The target, a bacterial nucleotidyltransferase domain protein: MNRLEELNQELSRILDVLVNSYHPEKIILFGSLVNGHVHAFSDIDLIVVKESDKNFYERLEEVVLLTMPNVGTDILVYTPDEFEVIKGRLFFEKEVLEKGKVIYSVH

The starting design, an 85-residue minibinder: DDEDEERLKRFYEAFAELKRLKREFRRRGDTEENRKKLVEELIEIIRKYDLPIDEDEVRALEGYNIKVILLMVISAAKGAAFYNI

Folding the sequences together gives this model.
């Protein structure tokens, strides 16, 4: 199985777990998997939007333990309010909003 | 903006170090000794690049396996870049 196939298979599994067990409002894929420039050490990069009373580290821990990724995976969880703020940041706008792909949304 | 480019370069250098550490530790067994060494090396990177990541939070990760430790710290570093740039 090549790296692209491995990442897509793992992405599908992680999505199923998040949608069915965590119930986020939105998931955005960004990074190399979206651009198609996948190589041996490429990662899955996800933004998850989910209302939560937990802090940044606690949300990260929660989704990591829930999904237990088998490949290199970066998952960042923002509340809707945090997401509205981070949308104005230069690096986030360029790498996530402009280049990324919404792969799940409840709306 | 030249200030944004300089901050971005600093974070990319940190990401390169973290990726190097990930490659090194993916070949090691998931032992208590290797988890402790990984945590200490991650803290050295945090200090070297002045990353806004809480060292006590990183030390608390020692109880997880190596893959989880790396994922948590690398994700936190990426989040710090998004927040600061």

The site combined a helical face of the target (Y57, L60, E61, V64), a strand (T73 to L76), an acidic patch (D43, D45, D74) and a hydrophobic cluster around F91. The binder's helix 4 made most of the contacts, with helix 1 alongside. All structures and binding effects here were computed, not measured. Each variant was built on the best design so far, the incumbent.

## Variant 1: L71→E/F82→M

On helix 4, L71 touched target V64, P69 and T73, while F82 sat among target F30, L76, I86, F91, F92 and V96. Predicted affinity was similar to the incumbent's, and neither mutation was kept.

E71 traded packing for a hydrogen bond to the target's T73 backbone, close to the like-charged D74. M82 retained most of the cluster contacts, suggesting that a flexible hydrophobe can stand in for the ring.

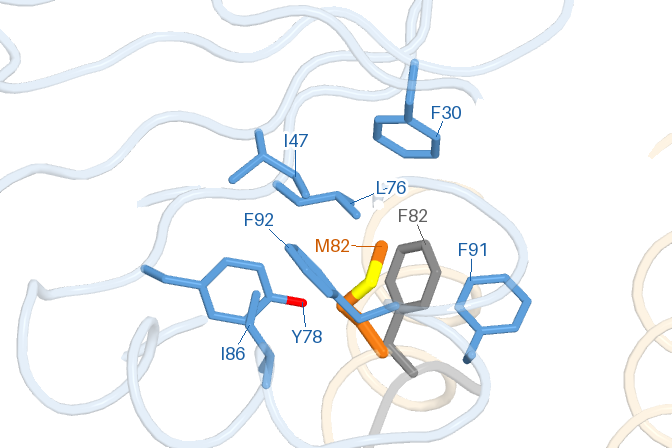
F82→M, old side chain gray and new orange, with target residues including F30, I86, F91 and F92 in blue. Dashes in these pictures mark polar contacts in a single prediction; some don't hold up in repeat predictions, and the text doesn't count them.

## Variant 2: Y12→L/I53→F

Y12 on helix 1 grazed target F91, and loop residue I53 grazed target Y57. The variant was expected to bind on par with the incumbent, which stayed.

L12 made no steady contact and F53 remained peripheral, so probably little was at stake.

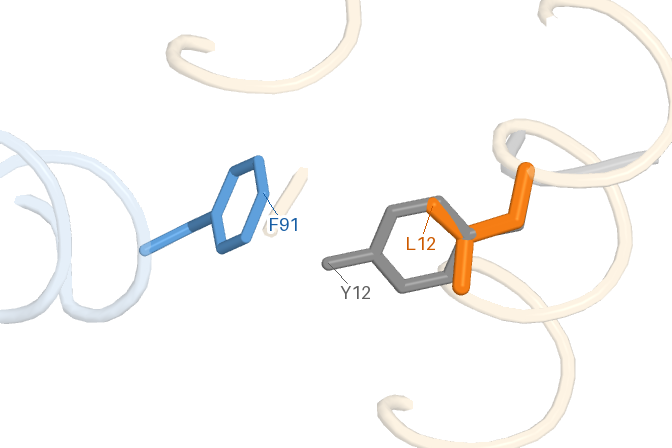
Y12→L with target F91.

## Variant 3: L8→Y/G79→Y

L8 on helix 1 rested against target F91, while G79 on helix 4 lay just within reach of target F56, L76 and Y78. The model expected binding to fall sharply, and the pair was dropped.

Both tyrosines gained packing and hydrogen bonds, but binder contacts with target E61, V64 and P69 were lost. A ring in place of glycine may have levered helix 4 away, though neither mutation was tested alone.

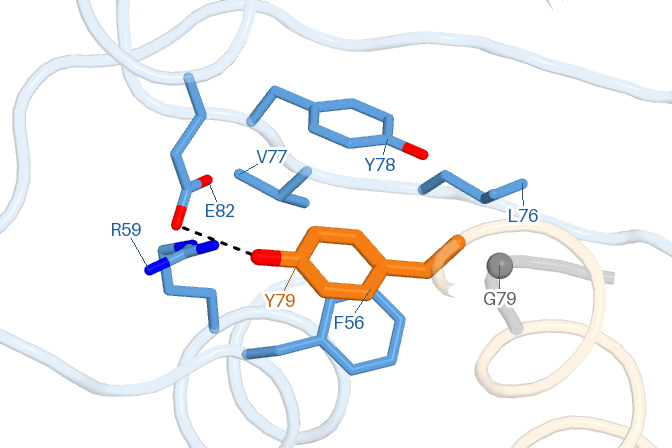
G79→Y with target F56, L76, Y78 and E82.

## Variant 4: L71→E/I85→M

The binder's L71 lay against target V64, P69 and T73. Its last residue, I85, touched target F91 and shared a backbone hydrogen bond with target L90. With both mutations, affinity was predicted to fall, so the incumbent stayed.

M85 preserved its predecessor's contacts, while E71 again approached target D74. Repulsion may have contributed, but E71 was tolerated in variant 1, so the accompanying mutation seemed to matter.

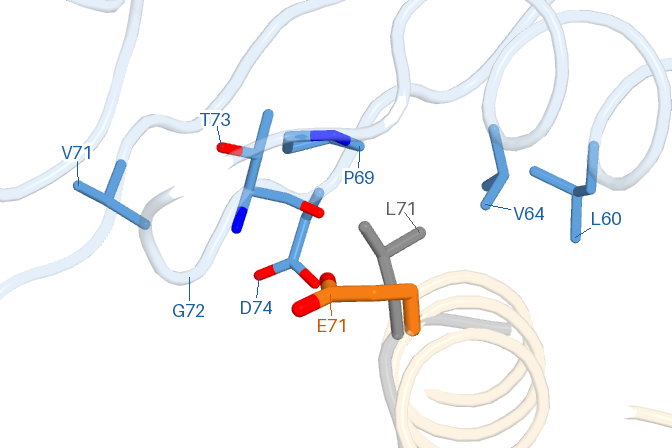
L71→E with target V64, P69, T73 and D74.

## Variant 5: M72→R/N84→T

On helix 4, M72 pressed against target L60 and E61, and N84 brushed target R89. The computed binding verdict was unfavorable, and both mutations were discarded.

T84 gained a backbone hydrogen bond to target R89. R72, despite its opposite charge, lost contact with target E61, as did binder Y64. Arginine may have been a poor fit beside the target's nonpolar L60.

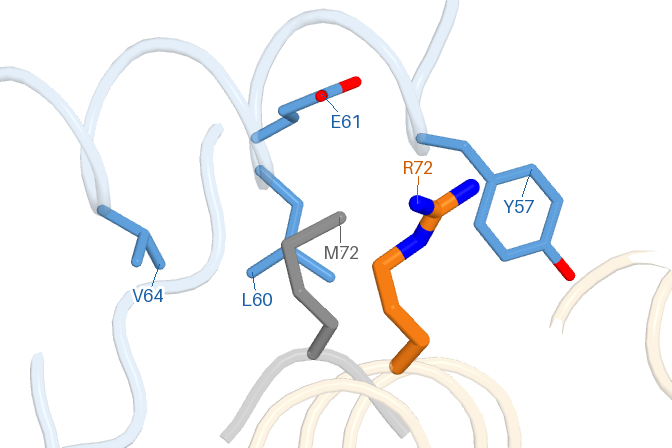
M72→R with target Y57, L60, E61 and V64.

## Variant 6: D54→L/M72→L

The binder's loop residue D54 skimmed target Y57, and its M72 met target L60 and E61. The modelled grip was looser than the incumbent's, and neither mutation survived.

L72 kept those contacts and added target V64, while L54 had no steady partner. The contacts do not readily explain the loss.

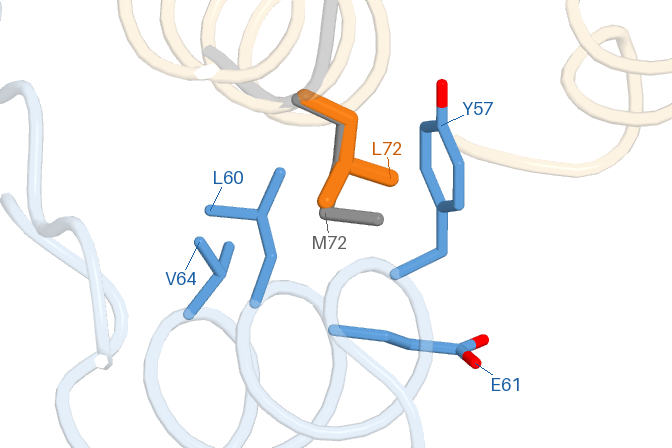
M72→L with target Y57, L60, E61 and V64.

## Variant 7: D4→Y

D4, near the start of helix 1, scarcely reached target L90. Predicted affinity was higher, and this variant became the incumbent.

Y4 settled against L90. An aromatic ring likely covered that hydrophobic side chain better than a short, charged aspartate could.

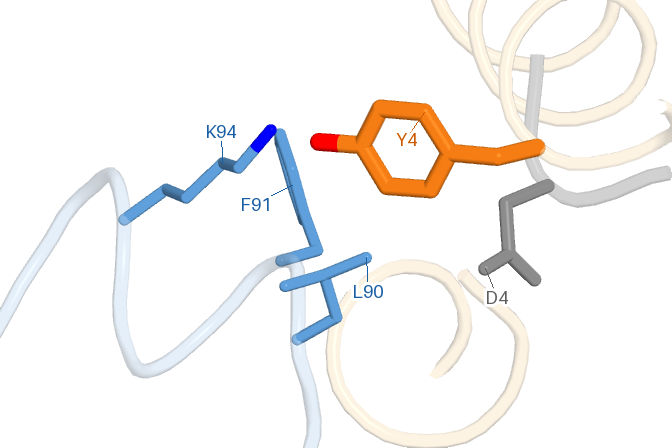
D4→Y with target L90, F91 and K94.

## Variant 8: Y4→K/R23→Y

On helix 1, Y4 covered target L90 and R23 leaned on target F41. The variant was expected to bind more weakly than the incumbent and was set aside.

Y23 still met F41, but K4 found no lasting contact, and binder K78 slipped off target F30. Losing the ring on L90 was a plausible cause.

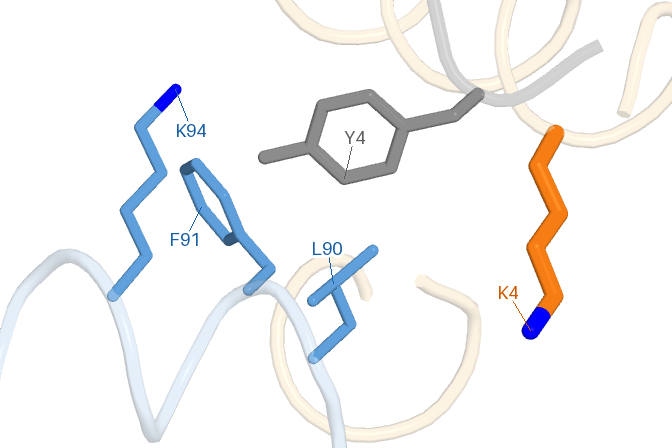
Y4→K with target L90, F91 and K94.

## Variant 9: L71→R

The binder's L71 contacted target V64, P69 and T73. The model expected binding to hold, so leucine stayed.

R71 still touched V64 and P69, presumably through its long aliphatic stem, and hydrogen-bonded to the target's V71 backbone. Elsewhere, new hydrogen bonds may have offset packing lost by binder R23 and K78.

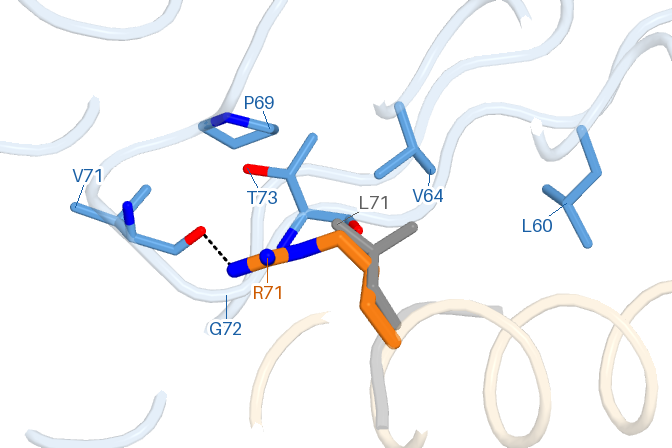
L71→R with target V64, P69, V71 and T73.

## Variant 10: M72→W/I85→V

In the incumbent, M72 touched target L60, E61 and V64, and I85 touched target F91. With this pair, affinity was predicted to fall, and the incumbent stood.

V85 kept its contact, while W72 exchanged target V64 for Y57. The bulky indole may have been unable to sit where methionine did.

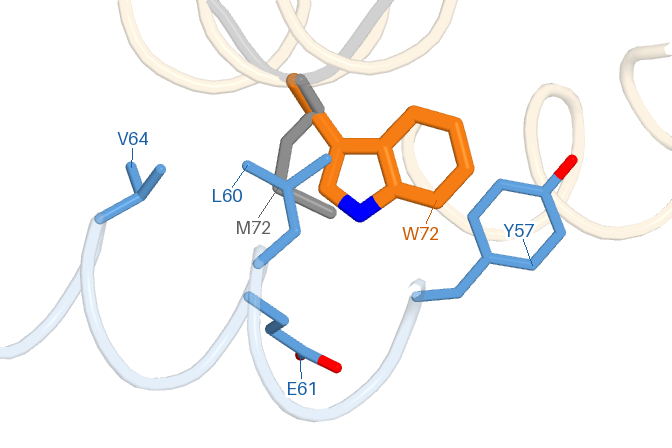
M72→W with target Y57, L60, E61 and V64.

## Variant 11: L8→H/R23→E

On helix 1, L8 met target F91 and R23 met target F41. The computed verdict on binding was neutral, and neither mutation was adopted.

H8 still lay against F91. E23 let go of the target, suggesting that the F41 contact was dispensable.

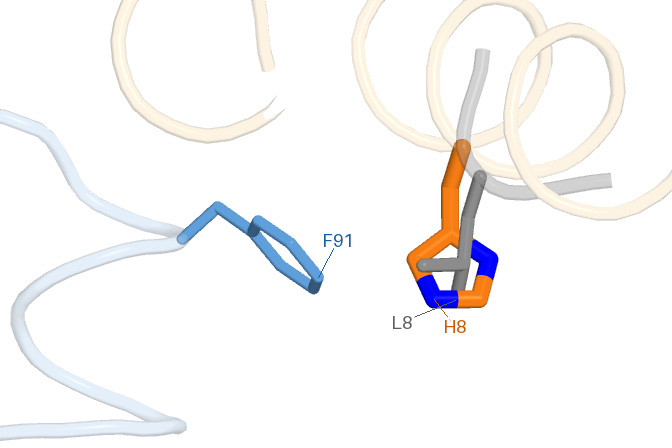
L8→H with target F91.

## Variant 12: Y4→Q/M72→F

The binder's Y4 rested on target L90, and its M72 on target L60, E61 and V64. Once both were mutated, the predicted grip loosened, so the incumbent remained.

Q4 only grazed L90, and F72, like tryptophan, swapped target V64 for Y57. Either change could account for the decline.

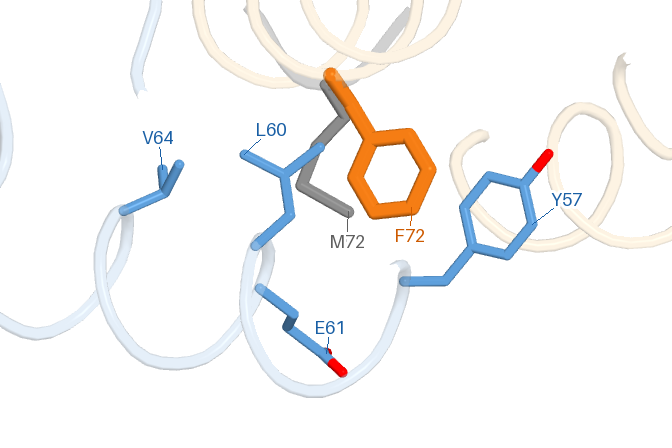
M72→F with target Y57, L60, E61 and V64.

## Variant 13: Y12→E/I74→L

Y12 on helix 1 brushed target F91, and I74 on helix 4 brushed target D74. Predicted affinity was higher than the incumbent's, and both mutations were carried forward.

E12 made no steady contact, and L74 stayed marginal. Binder D54 gained a backbone hydrogen bond to target Y57, but binder K78 lost its salt bridges to target D45 and D74. These contacts leave the gain unexplained.

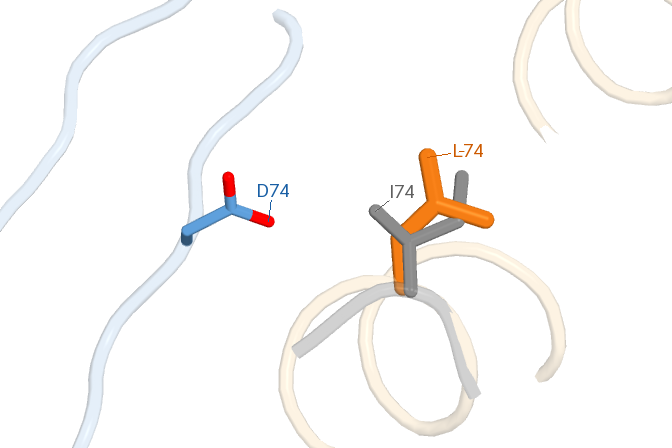
I74→L with target D74.

## Variant 14: S75→Q

S75 on helix 4 touched target L60 and hydrogen-bonded to the target's I75 backbone. Weaker binding was expected, so serine stayed.

Q75 kept both interactions and added packing against target D74 and I75, but binder L71 lost target T73. The longer side chain may have crowded the strand.

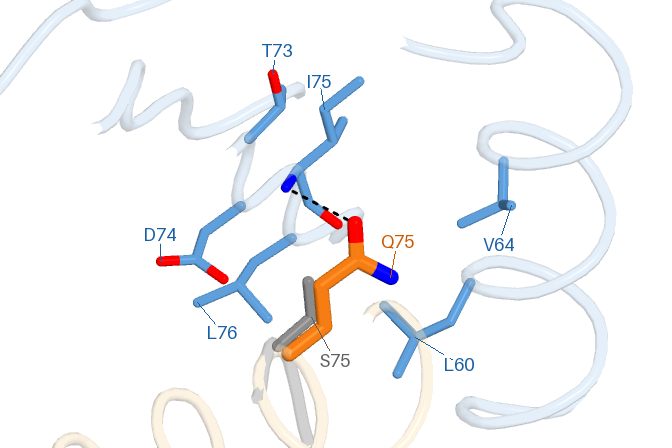
S75→Q with target L60, T73, D74 and I75.

## Variant 15: E57→V/S75→Q

E57 on helix 3 leaned on target Y57, while binder S75 linked target L60 and the I75 backbone. The model expected binding to hold, and the incumbent was retained.

V57 still touched Y57. The target's T73 again lost binder L71, but binder K78 recovered its salt bridges. Since Q75 alone had lost ground, V57 apparently compensated.

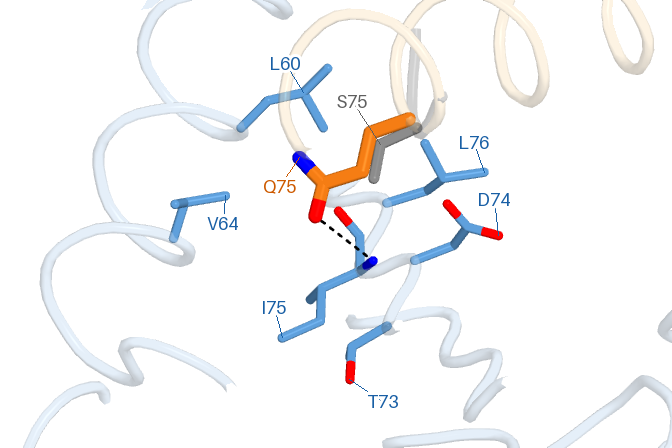
S75→Q with target L60, V64, D74 and I75.

## Variant 16: F15→Y/M72→I

F15 on helix 1 had no stable target contact, while binder M72 sat against target L60, E61 and V64. With both mutations, affinity was predicted to rise, making this the new incumbent.

Y15 hydrogen-bonded to target D74, and I72 preserved methionine's contacts. Binder F11 reached target F91, and binder K19 and K78 formed salt bridges with target D43 and D45, respectively. The added hydroxyl may have anchored helix 1, but the mutations' effects cannot be separated.

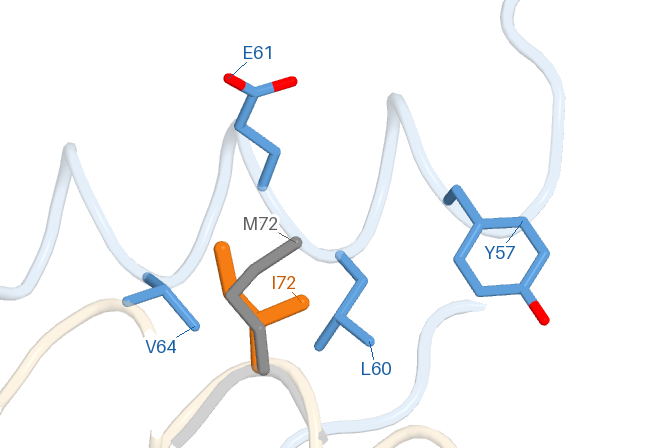
M72→I with target Y57, L60, E61 and V64.

## The final design

The best design carried D4→Y/Y12→E/F15→Y/M72→I/I74→L. It was predicted to bind far better than the start, with a confidently modelled interface.

Its sequence: DDEYEERLKRFEEAYAELKRLKREFRRRGDTEENRKKLVEELIEIIRKYDLPIDEDEVRALEGYNIKVILLIVLSAAKGAAFYNI

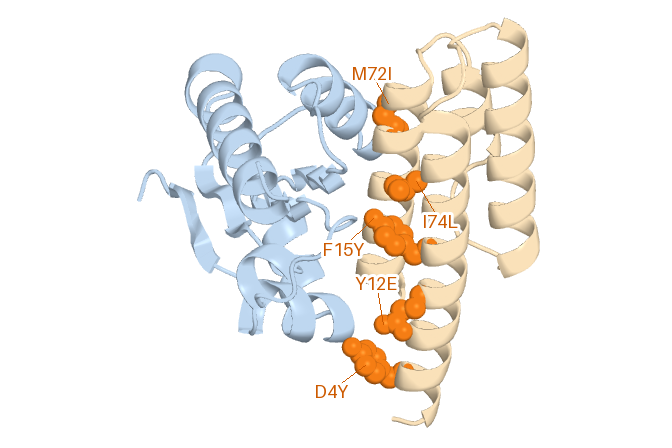
The final complex, with the target pale blue, the binder pale orange and side chains changed from the start as orange spheres.

## What this target wants

The predictions favored hydrophobic cover for the target's L90 and F91 region, supplied by binder Y4, L8, F11, F82 and I85. Tyrosine at position 4 was the only improvement over an incumbent traced to a single mutation. At the target's acidic patch, the favored design offered a hydrogen bond donor, Y15, and the lysines K19, K22 and K78.

Along helix 4, the predictions favored a close fit: isoleucine or methionine at 72 against target L60 and V64, serine at 75 beside the target's strand, and glycine at 79. Position 71 accepted leucine or arginine, both reaching target V64 and P69.

They argued against glutamine at 75 on its own. More tentatively, because these mutations came in pairs, they disfavored losing the ring at 4, adding one at 79, and placing arginine, large aromatics or even leucine at 72. Extra contacts from a bigger side chain were no guarantee of better predicted binding.